# Designing a minibinder for a cyanobacterial nucleotidyltransferase domain

The surface this binder covers is made of a helix with exposed hydrophobic side chains, a neighbouring strand, and a loop leading into another helix, with charged residues around the edges. It belongs to a nucleotidyltransferase domain-containing protein from Cyanophyceae. The binder has 87 residues and four helices.

Target sequence: MKHLQRDSVLTILSQNKADLCDRYGLISLGIFGSVARDEAREDSDMDVIVKLSKPNLFALVHLREELINLLGCEVDIIHESKALRPFFRNIIERDSIWV

Starting binder: MSEFKREVYELIAEGDENAQRFKDLLQKFEMAQEAEKNDPKKFREILKEIDKGVDVLELNVLASPNPKTRKVLSKGLAVLQELVAAA

Structure prediction before any mutation:
Amino acid sequence: MKHLQRDSVLTILSQNKADLCDRYGLISLGIFGSVARDEAREDSDMDVIVKLSKPNLFALVHLREELINLLGCEVDIIHESKALRPFFRNIIERDSIWV
Amino acid sequence: MSEFKREVYELIAEGDENAQRFKDLLQKFEMAQEAEKNDPKKFREILKEIDKGVDVLELNVLASPNPKTRKVLSKGLAVLQELVAAA
């Protein structure tokens, strides 16, 4: 199983951000969770937070699938929102790294 | 049109009941988006309704004999589940 390293993930995301912005209207793209803390294990999922200018579920599913392909692992995708539960908001504020 | 969107509409055109139910959940997601800016409580309420629909649909999708139904709709259900868990 491929073990994700924080710096490798950030490099891949940075290299692809412009294309993803063009295709999905991506306003922001970041990581959080164990990979962002550089604490990932072999069974860790990649936690990604995005904000789209015009969010829709089809776009989010397609974007998730592309991120899985780019990173070679399962991706949990969250859309940034004012209504995030305090638990998730605290994690994002504490741990997120934006590209 | 995205590949995922095309696949969902193809299933609907083929008469797949699970794909139609998934489309109904998409409409609820659009309602939630309209509420997000001004009414966070309503946003969460609609997402809880979506979560219940996702639980039922997930069981129906797992029971489907059509592998295209299972493969395509599981992608959408995974995203909906993650969005509800975060809100």

All structures and binding outcomes here are computed, not measured. Each candidate edits the best design so far, initially the starting binder.

## Candidate 1: E36L and L80I

Binder Glu36, in helix 2, hydrogen-bonds to target Ser81, while binder Leu80, in helix 4, rests against target Leu57. Relative to the start, these edits greatly weaken the predicted association. No reliable bound structure emerges, though losing a hydrogen bond and reshaping a hydrophobic contact could each be costly.

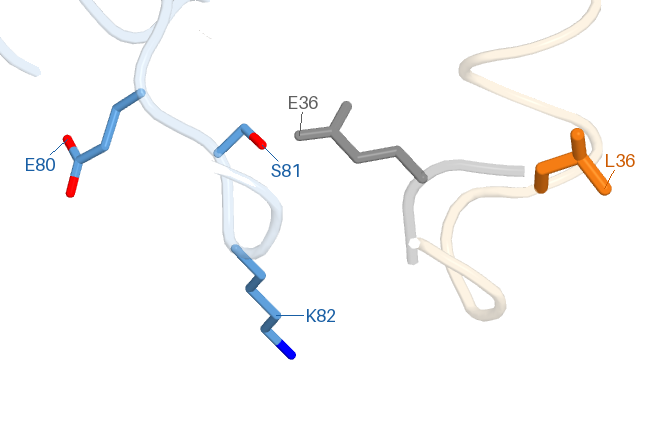
E36L overlaid on the earlier pose, with the old side chain gray, the new one orange, and target Glu80, Ser81 and Lys82 blue. Dashes in these pictures mark polar contacts in a single prediction; the text goes by what most predictions agree on, which may be fewer bonds.

## Candidate 2: F43K and L80P

Binder Phe43, in helix 3, touches target Ala83, and binder Leu80 meets target Leu57. The variant's predicted affinity comes out far behind the starting design's. Its placement is uncertain, but proline lacks the backbone NH that a helix needs and may distort helix 4.

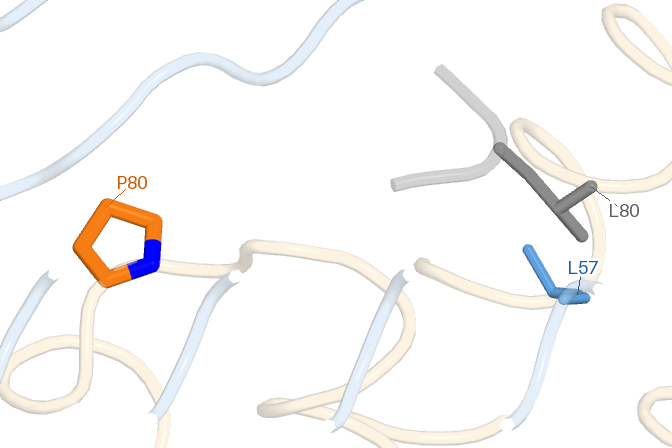
L80P overlaid on the earlier pose, beside target Leu57.

## Candidate 3: R44K and L80V

Binder Arg44, in helix 3, hydrogen-bonds to the backbone of target Ala83. It becomes lysine, while valine replaces the leucine facing target Leu57. The variant is predicted to bind far more weakly than the start, with no dependable pose. Leucine's shape may matter at binder position 80, although every replacement has come with a second edit.

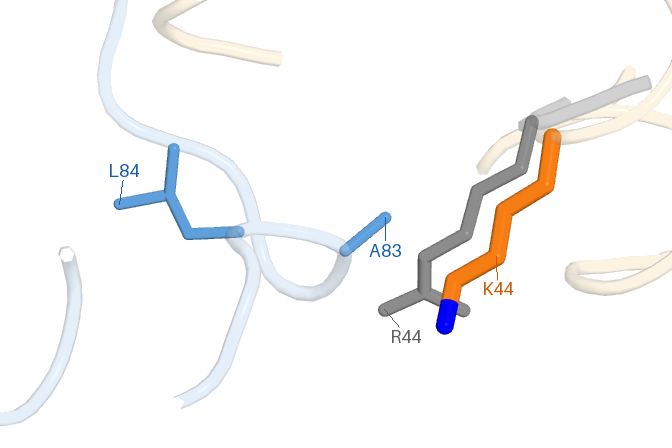
R44K overlaid on the earlier pose, near target Ala83 and Leu84.

## Candidate 4: V8P and Q33L

Binder Val8, in helix 1, leans on target Phe58, and binder Gln33, in helix 2, on target Pro55. Against the start, this variant loses heavily on computed affinity. Its contacts are unresolved. A proline inside helix 1 is a plausible cause, but Q33L may contribute.

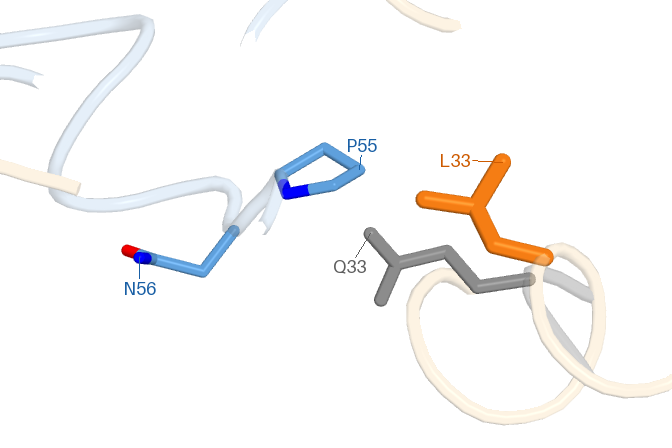
Q33L overlaid on the earlier pose, near target Pro55 and Asn56.

## Candidate 5: G76M

Binder Gly76, in helix 4, only grazes target Val61. Relative to the start, methionine sharply weakens the modelled association and leaves no convincing pose. Glycine's lack of a side chain may be what lets this helix sit close to the target.

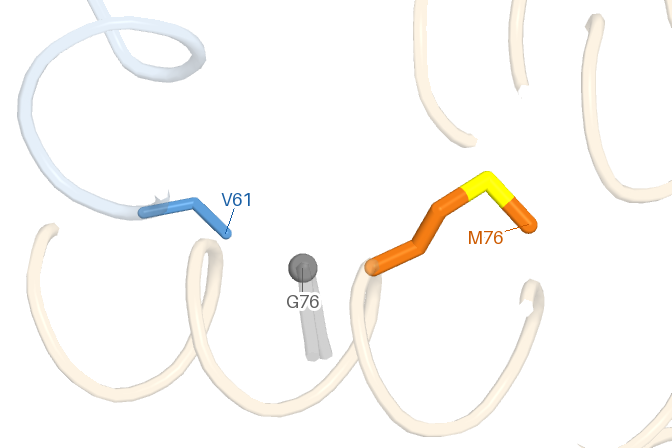
G76M overlaid on the earlier pose, beside target Val61.

## Candidate 6: F4L and A87G

Binder Phe4, in helix 1, covers target Phe58 and Val61, and the binder's terminal Ala87 hydrogen-bonds through its backbone to target Arg85. Predicted affinity falls far behind that of the start. With no trustworthy structure, a smaller hydrophobic contact and a floppier chain end are only possible explanations.

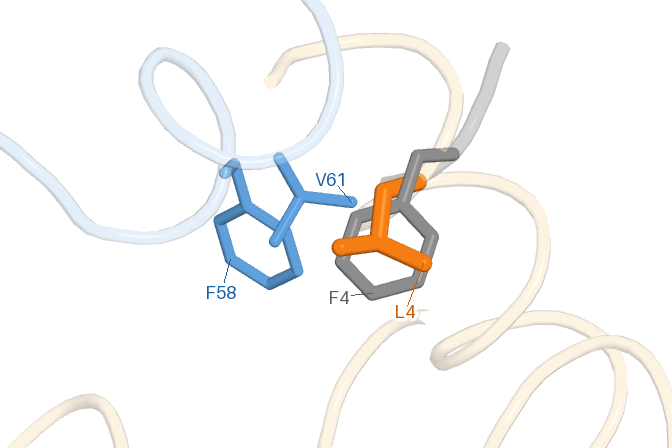
F4L overlaid on the earlier pose, near target Phe58 and Val61.

## Candidate 7: Y9D

Binder Tyr9, in helix 1, also lies against target Phe58. The aspartate variant is expected to bind much more weakly than the start, and it cannot be placed reliably. A short, charged side chain probably suits these hydrophobic surroundings poorly, and aspartate may also destabilize the helix.

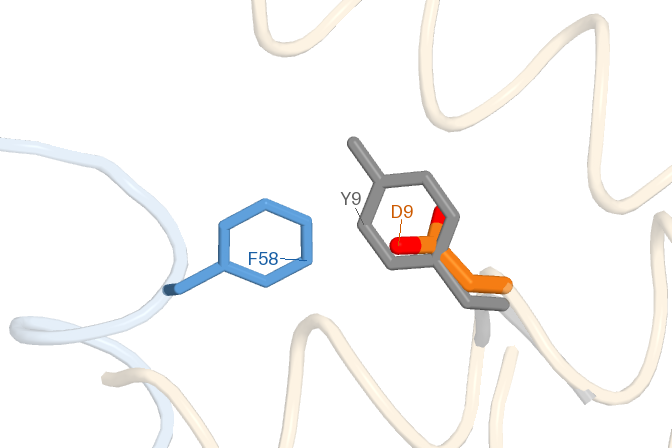
Y9D overlaid on the earlier pose, beside target Phe58.

## Candidate 8: F4M and V79F

Binder Phe4 touches target Phe58 and Val61, while binder Val79, in helix 4, nestles among target Leu57, Val61, Arg64 and Ile77. Against the start, the variant loses by a wide margin on predicted affinity. No clear pose results. Phenylalanine may overfill valine's niche, though F4M also removes a contacting ring.

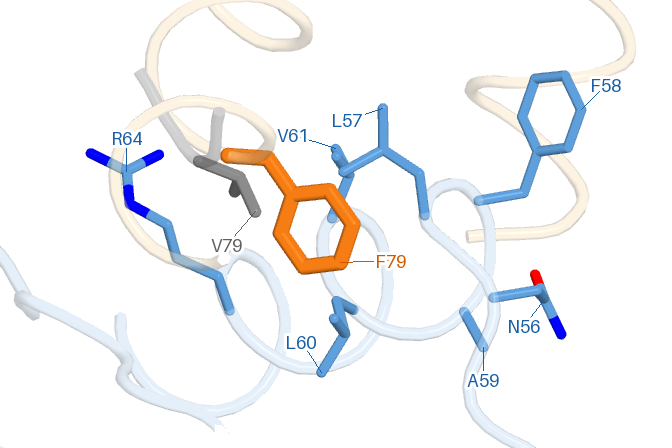
V79F overlaid on the earlier pose, with target residues including Leu57, Leu60, Val61 and Arg64.

## Candidate 9: A87E

Binder Ala87 reaches target Arg85 through its backbone. Relative to the start, glutamate greatly weakens the computed association, and the binding mode becomes uncertain. The contacts do not explain this, since glutamate could keep the backbone bond and might even attract the arginine.

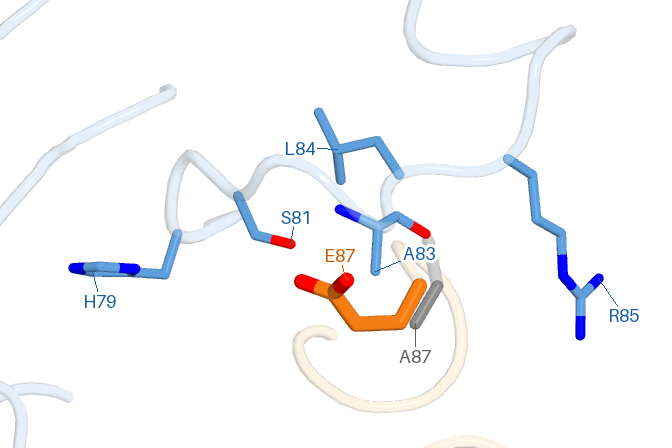
A87E overlaid on the earlier pose, near target His79, Ser81, Ala83, Leu84 and Arg85.

## Candidate 10: E82D and V84Y

In helix 4, binder Glu82 sits against the like-charged target Asp76 and hydrogen-bonds to the backbone of target Ile77. Binder Val84 just brushes target Arg85. Predicted affinity comes out far behind the start's, without a credible pose. Aspartate may keep the repulsion while falling short of the hydrogen bond, or tyrosine may be too bulky.

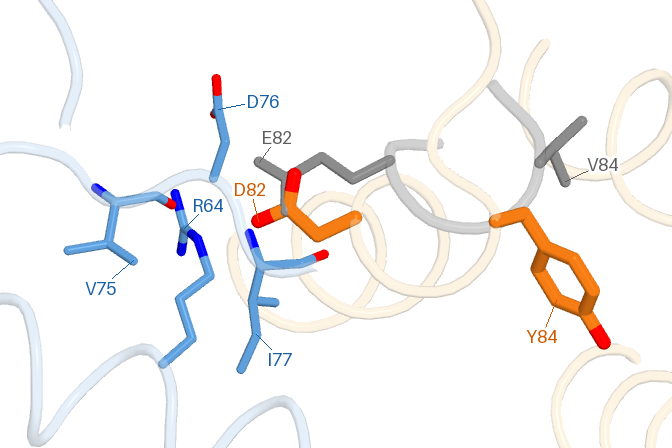
E82D and V84Y overlaid on the earlier pose, with target Arg64, Val75, Asp76 and Ile77.

## Candidate 11: K5V and A85E

Binder Lys5, in helix 1, lies along target Phe58, and binder Ala85, in helix 4, lightly touches target Arg85 and Phe88. The variant is predicted to bind far more weakly, so the start remains the best design so far. The new contacts are unknown. Valine's low helix propensity or an acid near target Phe88 could be responsible.

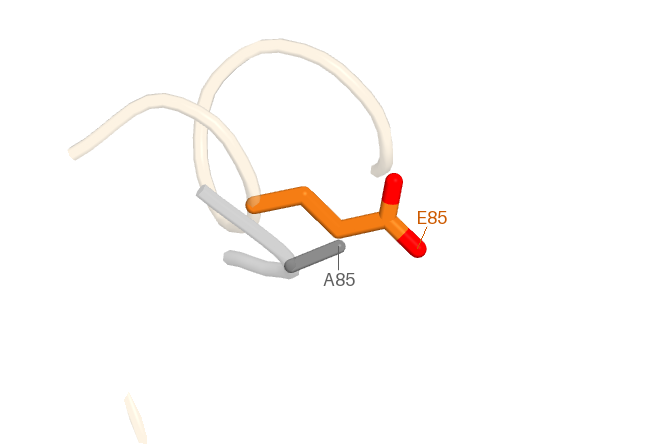
A85E overlaid on the earlier pose, with no target residue close enough to draw.

## Candidate 12: Q33M and A85K

Binder Gln33 contacts target Pro55, and binder Ala85 scarcely reaches target Arg85 and Phe88. Against the start, this variant wins on predicted affinity, and both edits carry forward.

Binder Met33 keeps the proline contact, and binder Lys85 now rests on target Phe88. Elsewhere, binder Glu36 gains a hydrogen bond to the backbone of target Lys82, and binder Val79 reaches target Leu60. Methionine and lysine's hydrocarbon stem both offer flexible nonpolar surface that probably suits these rings, but neither edit can be credited alone.

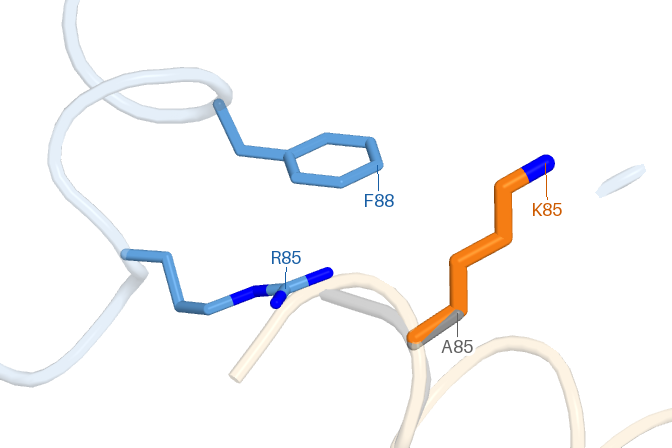
A85K with target Arg85 and Phe88.

## Candidate 13: M33L and L83R

Binder Met33 touches target Pro55, and binder Leu83, in helix 4, fits against target Leu60, Ile78 and His79. Relative to candidate 12, the edits severely weaken the predicted association. There is no reliable pose, but burying arginine in a largely nonpolar site is likely to be costly. Leucine at binder position 33, also present in candidate 4, may share the blame.

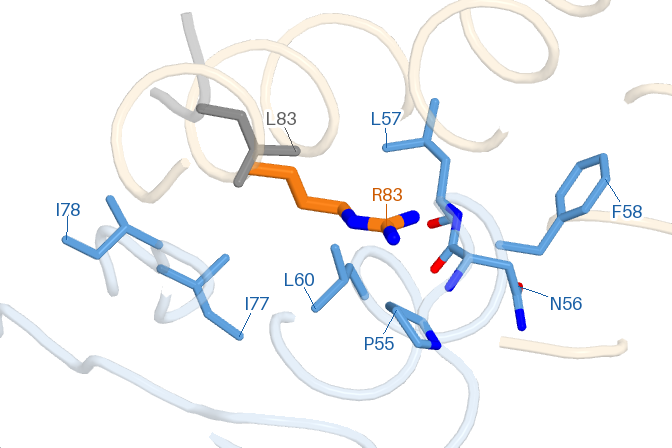
L83R overlaid on the earlier pose, with target residues including Leu57, Leu60, Ile77 and Ile78.

## Candidate 14: F22W and A86Q

Binder Phe22, in helix 2, meets target Leu57. Binder Ala86, in helix 4, tucks against target Ile78 and Phe88 and shares a backbone hydrogen bond with target Arg85. Computed affinity comes out far behind candidate 12's. The pose is unresolved, though either larger side chain could crowd a close fit.

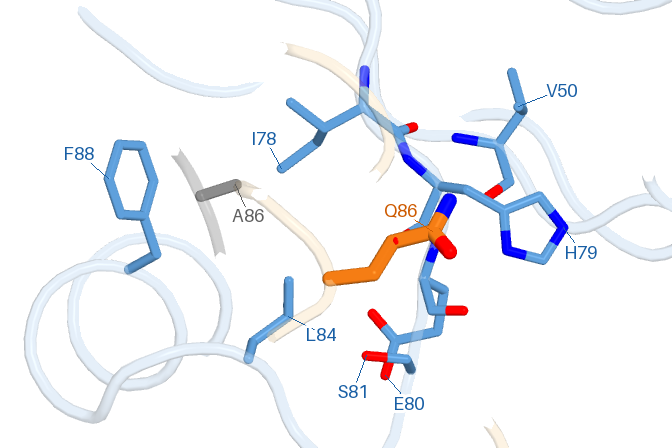
A86Q overlaid on the earlier pose, with target residues including Ile78, Leu84 and Phe88.

## Candidate 15: F29L and R44Y

Binder Phe29, in helix 2, spans target Asn56, Leu57 and Leu60, while binder Arg44 hydrogen-bonds to the backbone of target Ala83. The variant is predicted to bind much more weakly than candidate 12, which stays in place.

Binder Leu29 retains only target Leu57, and binder Tyr44 hardly reaches target Ala83. Binder Glu36 picks up a hydrogen bond to that alanine's backbone, apparently too little to offset the lost packing and arginine bond.

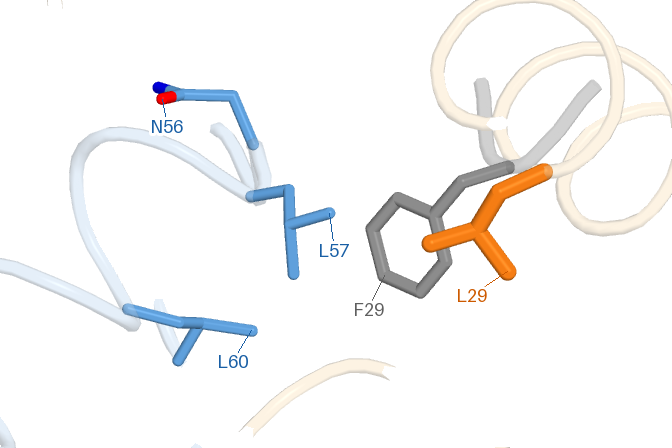
F29L with target Asn56, Leu57 and Leu60.

## Candidate 16: S2N

Binder Ser2, in the loop before helix 1, touches target His62. Against candidate 12, the asparagine variant wins on modelled affinity and becomes the best design so far.

Binder Asn2 keeps the histidine contact, touches target Phe58 and hydrogen-bonds to its backbone. The amide's longer reach probably explains the gain, which comes even though binder Val79 loses touch with target Leu60.

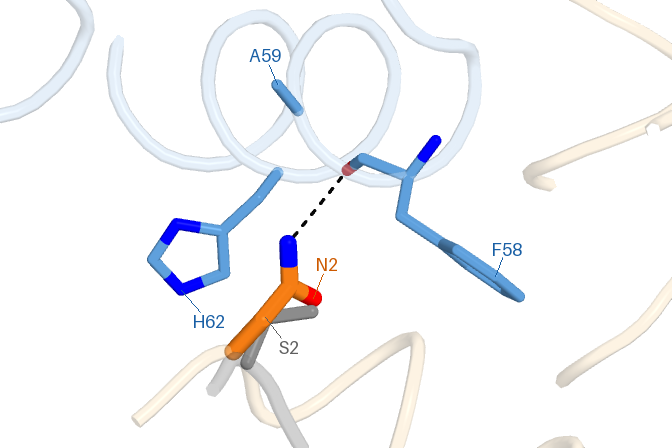
S2N with target Phe58, Ala59 and His62.

## Candidate 17: F4Y and L26Q

Binder Phe4 covers target Phe58 and Val61, and binder Leu26, in helix 2, covers target Leu57 and Phe58. Relative to candidate 16, the edits strengthen the predicted association, and both are kept.

Binder Tyr4 extends to target His62. Binder Gln26 preserves leucine's contacts, adds target Asn56 and hydrogen-bonds to the backbone of target Leu57. Binder Phe22, Phe29 and Leu83 also pick up target Phe58, Pro55 and Leu60, respectively. Glutamine probably suits this hydrophobic spot because its amide finds a partner, though the two edits' effects cannot be separated.

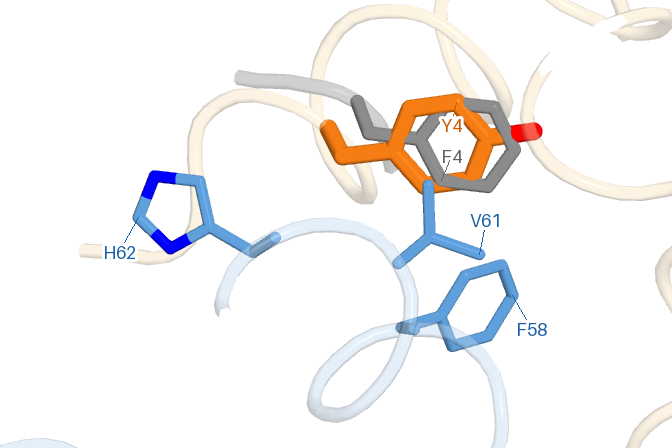
F4Y with target Phe58, Val61 and His62.

## Candidate 18: K5E and A78K

Binder Lys5 lies against target Phe58, while binder Ala78, in helix 4, makes no consistent contact. Predicted affinity comes out ahead of candidate 17's, and both edits carry forward.

Binder Lys78 forms a salt bridge with target Asp76. Binder Glu5 still touches target Phe58, though binder Asn2 and Tyr9 no longer pack against it. The new charge pair is an appealing explanation, especially with the acidic binder Glu82 nearby, but K5E may contribute too.

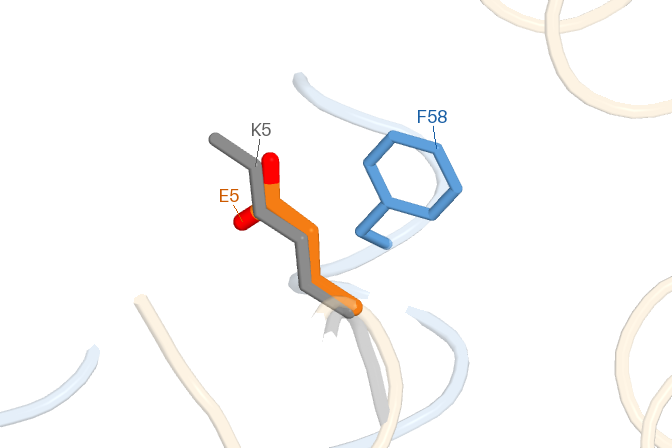
K5E with target Phe58.

## Candidate 19: Q26F and A86W

Binder Gln26 contacts target Asn56, Leu57 and Phe58, hydrogen-bonding to the leucine's backbone. Binder Ala86 touches target Ile78 and Phe88 and bonds backbone to backbone with target Arg85. The variant is predicted to bind more weakly than candidate 18 and is set aside.

Binder Phe26 keeps the packing, and binder Trp86 adds target Phe32 and Ile91, but both hydrogen bonds disappear. Binder Tyr4 and Lys85 lose target His62 and Phe88, respectively. Binder Lys78 gains target Arg64, while binder Glu82 nears the like-charged target Asp47. The added hydrophobic contact seemingly fails to repay what it disrupts.

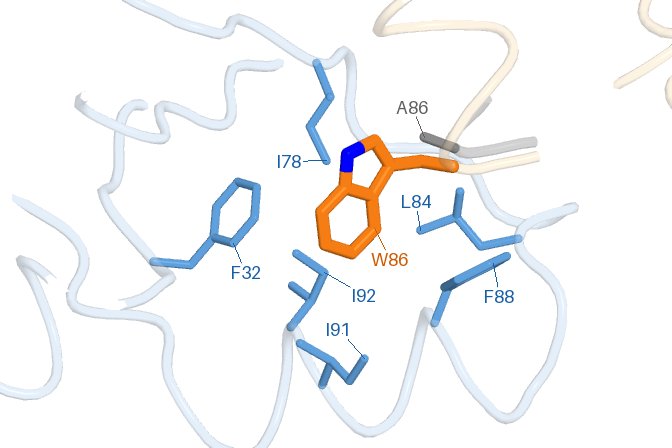
A86W with target Phe32, Ile78, Leu84, Phe88, Ile91 and Ile92.

## The resulting design

Candidate 18 is the best overall and is predicted to bind far better than the start. It carries S2N, F4Y, K5E, L26Q, Q33M, A78K and A85K.

Final binder: MNEYEREVYELIAEGDENAQRFKDLQQKFEMAMEAEKNDPKKFREILKEIDKGVDVLELNVLASPNPKTRKVLSKGLKVLQELVKAA

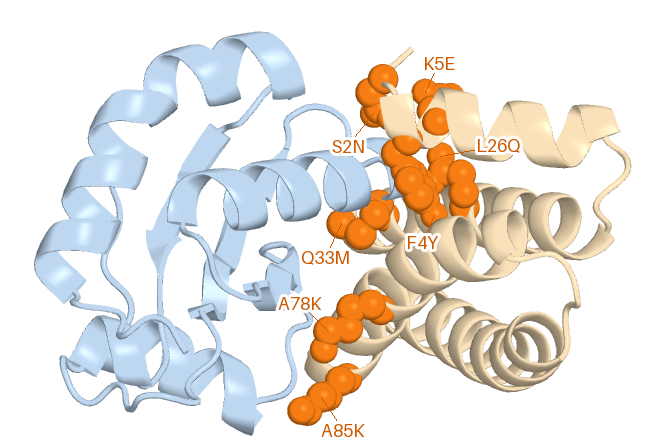
The whole final complex, with the target pale blue, the binder pale orange and side chains that differ from the start as orange spheres.

## What this target wants from a binder

The predictions favor a hydrophobic cover over target Leu57, Phe58, Leu60 and Val61. The binder supplies it with aromatic rings at positions 4, 22 and 29 and with the aliphatic Val8, Val79, Leu80 and Leu83. Beside that cover, they favor amides that reach the target's backbone: binder Asn2, supported by a lone edit, and Gln26, supported as part of a pair.

At the rim, the favored design sets binder Lys75 and Lys78 against target Glu65 and Asp76, and binder Glu36 against target Ser81 and the Lys82 backbone. Long, flexible side chains at binder positions 33 and 85 lie on target Pro55 and Phe88.

The predictions also favor keeping binder positions 76, 86 and 87 small, and they prefer tyrosine to aspartate at binder position 9. With less certainty, because the edits come in pairs, they argue against prolines within the binder's helices, replacing its Leu80, putting extra bulk or charge into the hydrophobic centre, and trading hydrogen bonds to the target's backbone for larger rings.